Designing a nanobody against a PqqD family protein

A surface that mixes greasy side chains with acids and bases poses a chemical problem: a binder must cover the nonpolar patches without stranding the polar groups beside them. Here that surface spans strands, loops and helices of a PqqD family protein from Candidatus Schekmanbacteria. All structures and binding outcomes below come from a prediction model, not from measurement.

Target: MEKTEEKKERFVFKDLGDELLIYDSQSDNAHFLNGTAKLVFELIQKNCSFDEIEEEIRKKFKVSDDKNVASEIKKTCEDLKTKGLL

Starting nanobody: DVQLVESGGGLVQAGGSLRLSCAASGFTFSDYAMYWGRQAPGKGREWVSGISASGSYAAYASSVKGRFTISRDNAKNTLYLQMNNLKPEDTALYYCVKMANGLFIPGQDDPGYDYWGQGTQVTVSS

Numbering runs sequentially along each chain rather than following an antibody scheme. Each mutant is made from the template, the best nanobody so far, and compared with it.

Nanobody D110, in CDR3, has no steady contact with the target. What does D110E do?

Prediction: The mutation is tolerated, and the template stays. The longer acid finds no partner either, and losing the salt bridge from nanobody D114 to target K83 carries no evident cost.

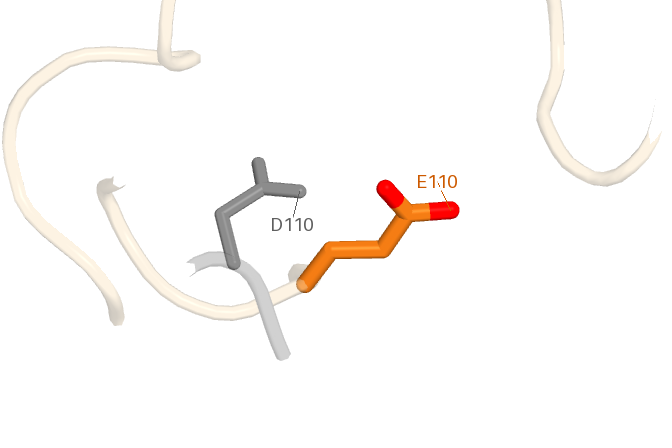
D110E, with no target residue near enough to draw; close-ups show old side chains in gray, new ones in orange and target residues in blue. The close-ups each come from a single predicted structure, whose polar contacts are dashed; a bond that most other predictions lack is treated as absent in the text.

In CDR2, G50 grazes target F32, while D109 in CDR3 has no lasting contact. How does G50I/D109V fare?

Prediction: Binding weakens, and the template is kept. The model finds no convincing pose. Isoleucine may crowd target F32, though the two mutations cannot be separated here.

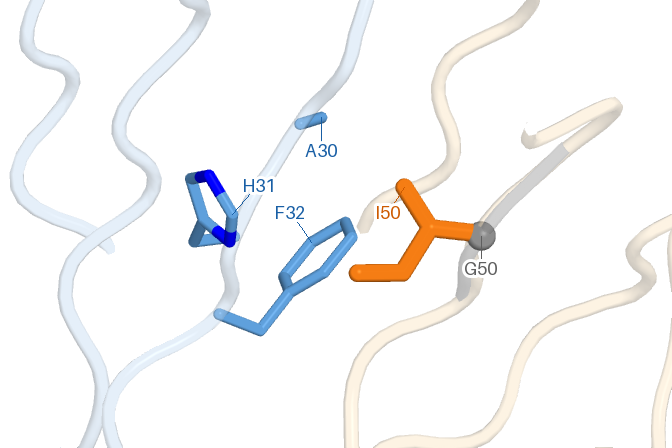
G50I overlaid on the template's pose, beside target A30, H31 and F32.

L103 in CDR3 lies against target T36 and E72, with a backbone hydrogen bond to T36. What follows from changing it along with G50, in G50T/L103S?

Prediction: This mutant is less likely to bind and is set aside. Its placement is uncertain. Added bulk at 50, lost nonpolar surface at 103, or both could be responsible.

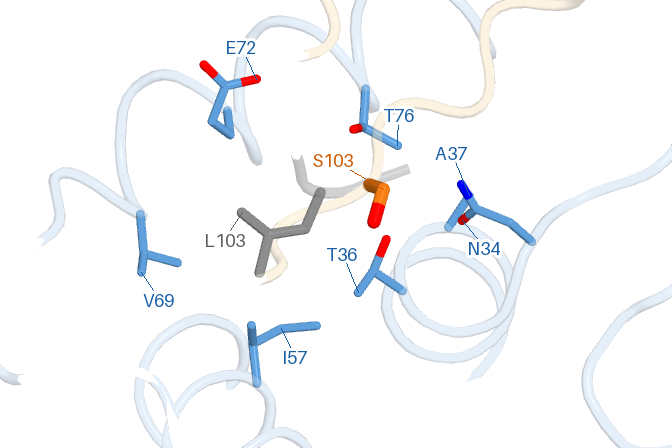
L103S overlaid on the template's pose, among target N34, T36, A37, I57, V69, E72 and T76.

A59 in CDR2 brushes target L21, A30 and F32; G102 in CDR3 brushes target N34, T36, A37 and T76. What comes of A59L/G102R?

Prediction: Binding is about unchanged, so the template stands. L59 meets target L21. R102 lies against target A37, hydrogen-bonds to T76 through the backbone and forms a salt bridge with D79. It also nears the like-charged target K83, while nanobody L103 loses its hydrogen bond and D114 its salt bridge. Gains and losses may cancel.

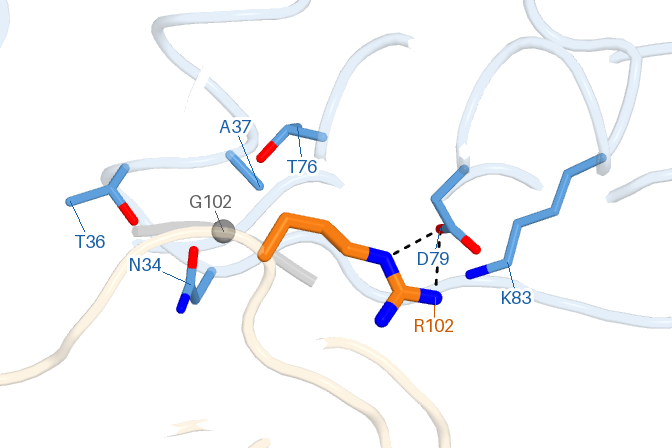
G102R with target N34, T36, A37, T76, D79 and K83.

D31 in CDR1 only skims target N34. Does D31E change anything?

Prediction: The effect is neutral, and the mutation is not retained. E31 has no steady partner, suggesting that this position is peripheral.

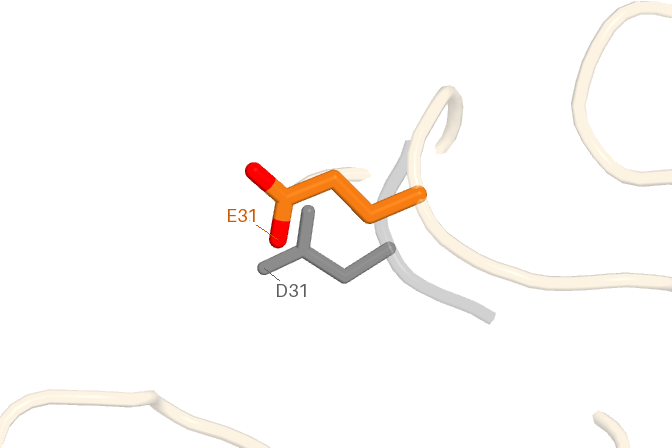
D31E, with no target residue close enough to show.

G102 still sits lightly against target N34, T36, A37 and T76. What about G102H alone?

Prediction: Binding strengthens, and this mutant becomes the template. H102 packs against target T76 and D79, hydrogen-bonds to D79, and replaces nanobody L103 as the backbone partner of target T36. Nanobody F104 reaches target V69 as P106 leaves target K67. In this loop, histidine plausibly engages the acid without arginine's full positive charge.

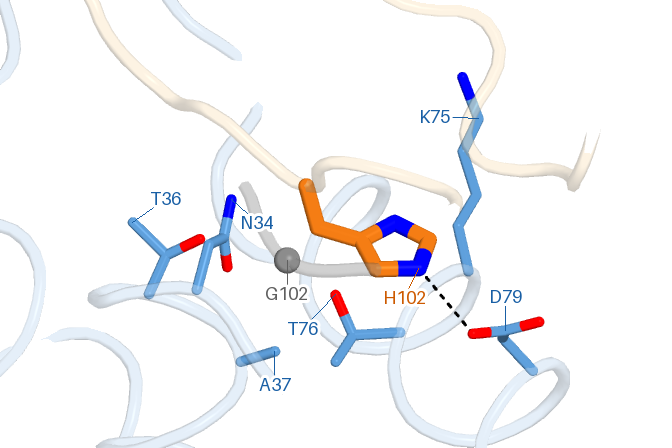
G102H with target N34, T36, A37, K75, T76 and D79.

Y57 in CDR2 rests on target K14, L16 and L21, and N101 in CDR3 hydrogen-bonds to target N34. How does Y57L/N101L compare?

Prediction: The pair is tolerated but does not displace the template. L57 covers the same patch plus target F32, and L101 turns to target L33, D79 and K83. Nanobody S52 and S54 gain hydrogen bonds to target E19, perhaps offsetting the lost H102 backbone bond and D114 salt bridge.

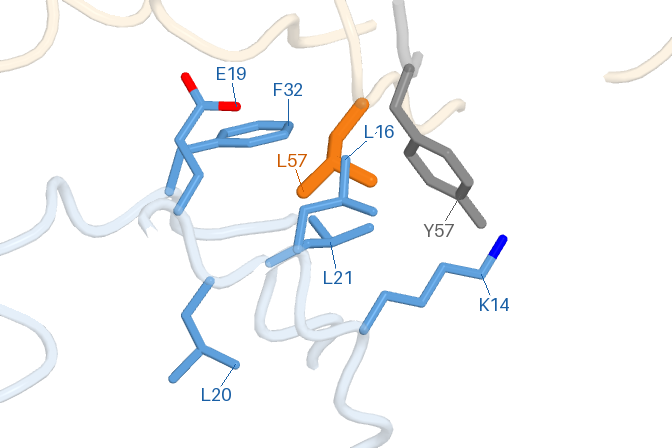
Y57L with target K14, L16, E19, L20, L21 and F32.

G50 remains in glancing contact with target F32. What is the effect of G50L?

Prediction: It is severely damaging and is discarded. No reliable pose emerges. With nothing else changed, the likely explanation is that a side chain here obstructs the approach to the target strand.

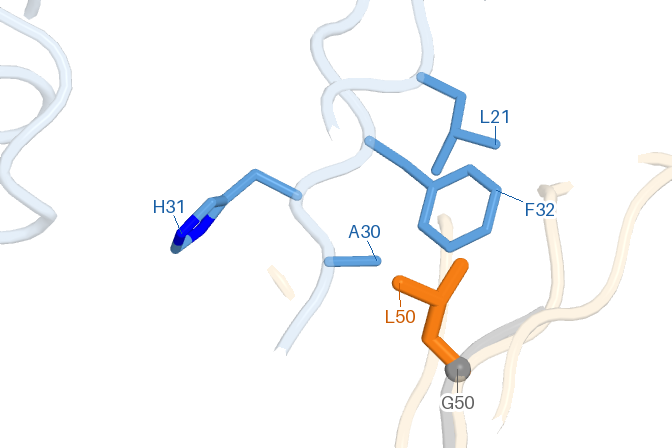
G50L overlaid on the template's pose, near target L21, A30, H31 and F32.

N101 bonds to target N34, while F104 in CDR3 spreads over target T36, I57, V63, V69 and E72. What does N101Y/F104I bring?

Prediction: The mutant is more likely to bind and takes over as template. Y101 lies against target H31, L33, L80 and K83, whereas I104 just reaches T36. Nanobody Y35 and Y57 now pack against target F32, with Y35 also hydrogen-bonding to its backbone, although M99 and H102 lose contacts. Tyrosine's broad ring may suit this partly nonpolar patch, but the credit belongs to the pair.

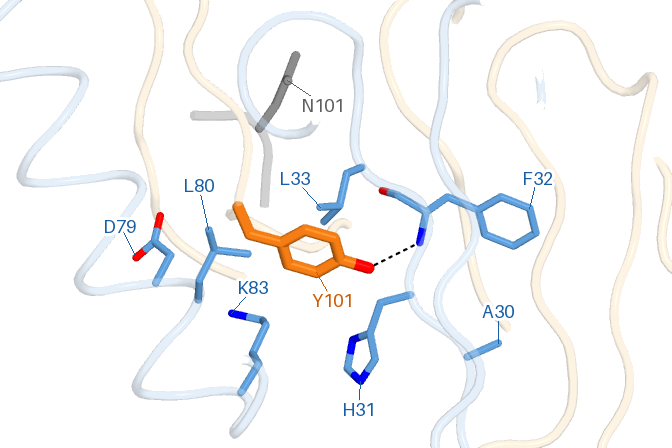
N101Y with target A30, H31, F32, L33, D79, L80 and K83, the old binder overlaid on the new pose.

I51 in CDR2 has only marginal contact with target F32. What happens with I51V?

Prediction: Binding weakens, so I51 stays. Valine skims the same residue, and the contacts do not explain the loss. Isoleucine may support CDR2 from within the nanobody.

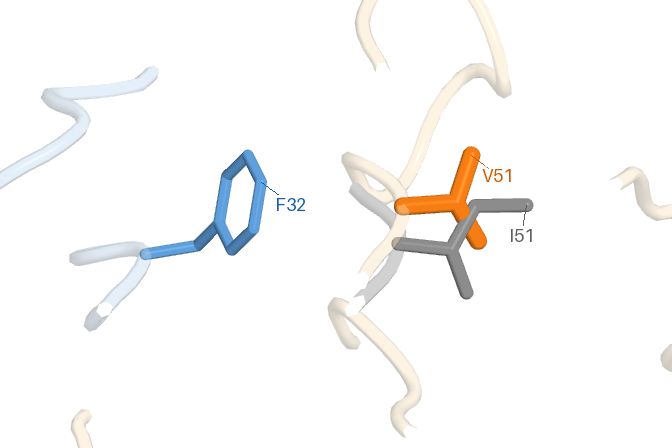
I51V beside target F32.

And what of I51P, at that same position near target F32?

Prediction: Binding weakens sharply, and the template holds. P51 still grazes target F32, but nanobody Y35 loses both its packing and its hydrogen bond there. Proline lacks a backbone NH and may distort the local structure.

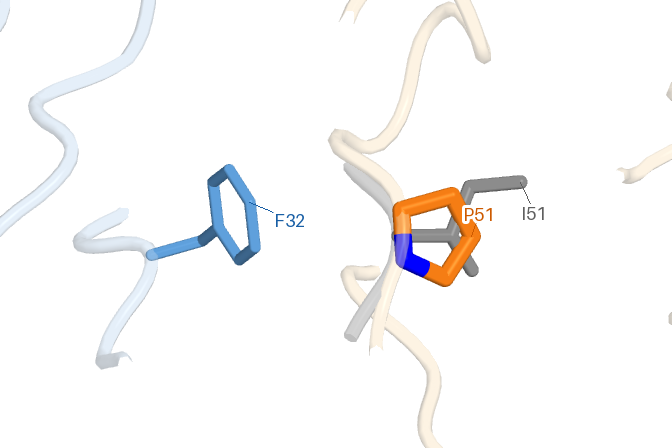
I51P beside target F32.

H102 now rests against target N34. What does the reversion H102G do?

Prediction: It is advantageous, giving a new template. G102 makes a backbone hydrogen bond to target N34, nanobody Y101 makes one to target T76, and nanobody L103 packs against target V40 and T76. Histidine had already lost its earlier partners after N101Y/F104I, so flexible glycine probably lets the altered loop settle. The preferred residue appears to depend on its neighbors.

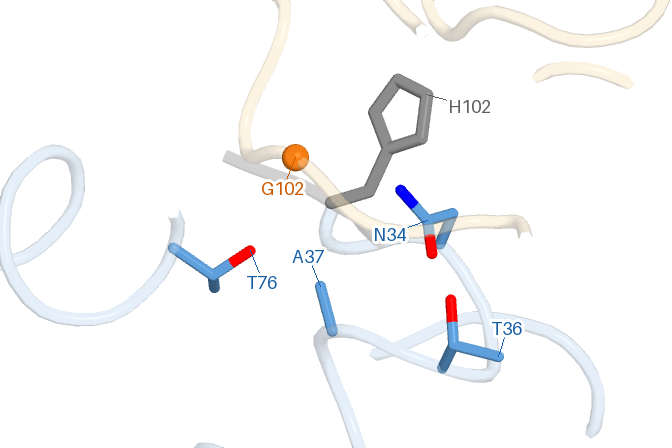
H102G with target N34, T36, A37 and T76.

M99 in CDR3 leans on target K83. How does M99R perform?

Prediction: Binding is much the same, and M99 is kept. R99 instead hydrogen-bonds to target N29 and the backbone of A30, apparently an even trade.

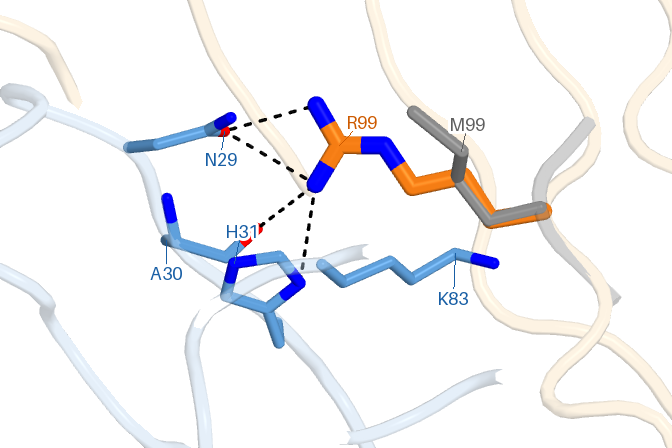
M99R with target N29, A30, H31 and K83.

In CDR3, I105 packs against target V63 and V69, and G112 has no steady partner. What results from I105L/G112D?

Prediction: The pair strengthens binding and is carried forward. L105 keeps target V63, while D112 forms a salt bridge and a backbone hydrogen bond with target K75. That pairing may outweigh the nearby target acids E72 and D79, and the contacts lost from nanobody Y101 to target F32 and from L103 to target T76. Neither mutation is tested alone.

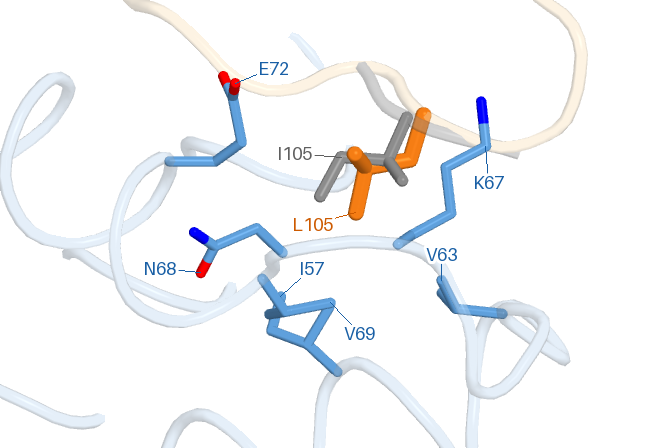
I105L with target I57, V63, K67, N68, V69 and E72.

G50 continues to graze target F32. What if it becomes aromatic, in G50F?

Prediction: The mutant is far less likely to bind and is dropped. The model cannot place it with confidence. As with every larger residue tried here, lack of room is the probable cause.

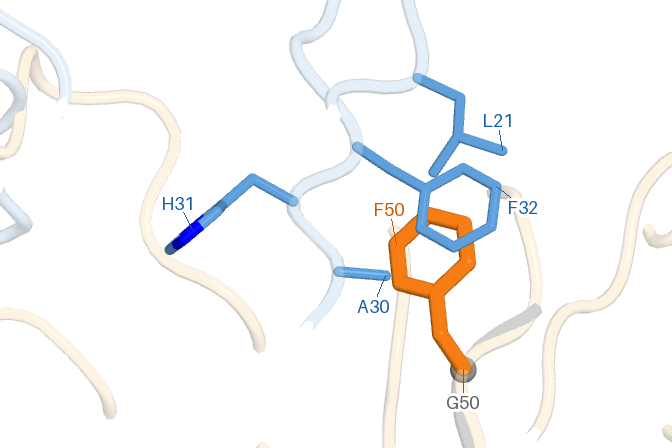
G50F overlaid on the template's pose, near target L21, A30, H31 and F32.

Y101 contacts target H31, L33, T76 and K83, and D112 pairs with target K75. What is the outcome of Y101A/D112N?

Prediction: Binding is greatly weakened, leaving the template in place. A101 packs only against target N34, and N112 has no steady partner. Nanobody I104 and L105 lose their contacts as L103 shifts to target I57 and I73. Removing ring and charge together seems to unseat the loop, though their shares are unknown.

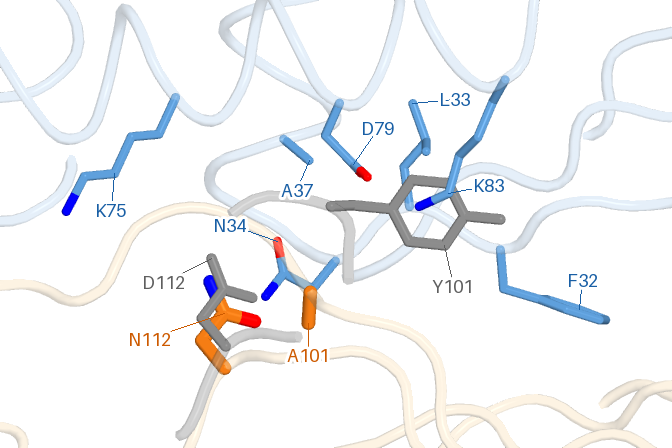
Y101A/D112N with target F32, L33, N34, A37, K75, D79 and K83.

S52 in CDR2 packs against target F32, and G107 in CDR3 brushes target K67. How does S52G/G107I turn out?

Prediction: The pair is strongly damaging and is not adopted. G52 only skims target E19 and F32, while I107 packs against target K67. Nanobody G102 swaps its backbone bond from target N34 to D79. Thinner packing at F32 or a stiffer CDR3 could each be the cause.

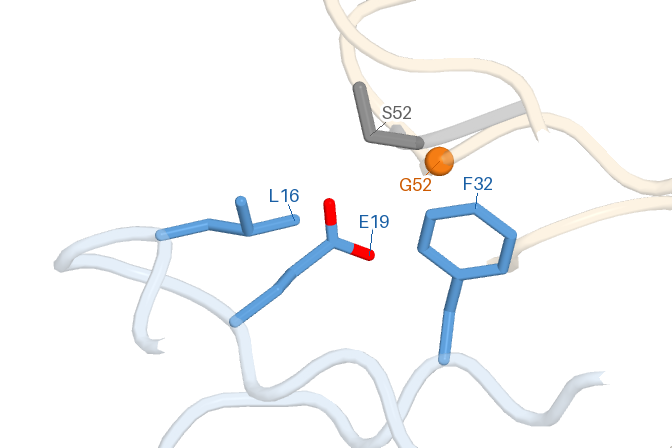
S52G with target L16, E19 and F32.

The best design is the starting nanobody with N101Y/F104I/I105L/G112D, position 102 having returned to glycine. It is predicted to bind far better than the start, with a confidently modelled interface.

Final nanobody: DVQLVESGGGLVQAGGSLRLSCAASGFTFSDYAMYWGRQAPGKGREWVSGISASGSYAAYASSVKGRFTISRDNAKNTLYLQMNNLKPEDTALYYCVKMAYGLILPGQDDPDYDYWGQGTQVTVSS

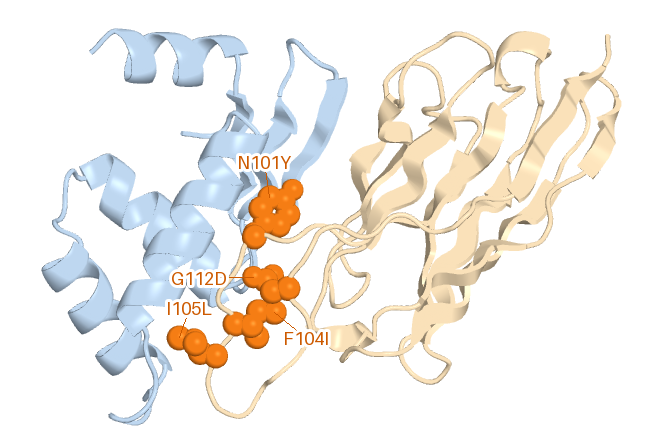
The final complex, with the target pale blue, the nanobody pale orange and side chains that differ from the start as orange spheres.

The predictions favor a close fit around target F32, supplied by nanobody A33, Y35, S52 and Y57, with glycine at 50 and isoleucine at 51. Nanobody W47 and S62 hold the target strand around D28, and Y57 also covers target K14, L16 and L21, where leucine is tolerated in a double mutant.

In CDR3, they favor tyrosine at 101 against target H31, L33 and K83, followed by a glycine whose backbone bond reaches target N34. Aliphatic residues at 103 to 105 suit the surface around target T36, V63 and E72, and acids at 112 and 114 meet target K75 and K83. The support for positions 101, 104, 105 and 112 comes from paired mutations. The model disfavors any larger residue tried at 50, valine or proline at 51, removing the 101 ring and 112 charge together, and combining S52G with G107I.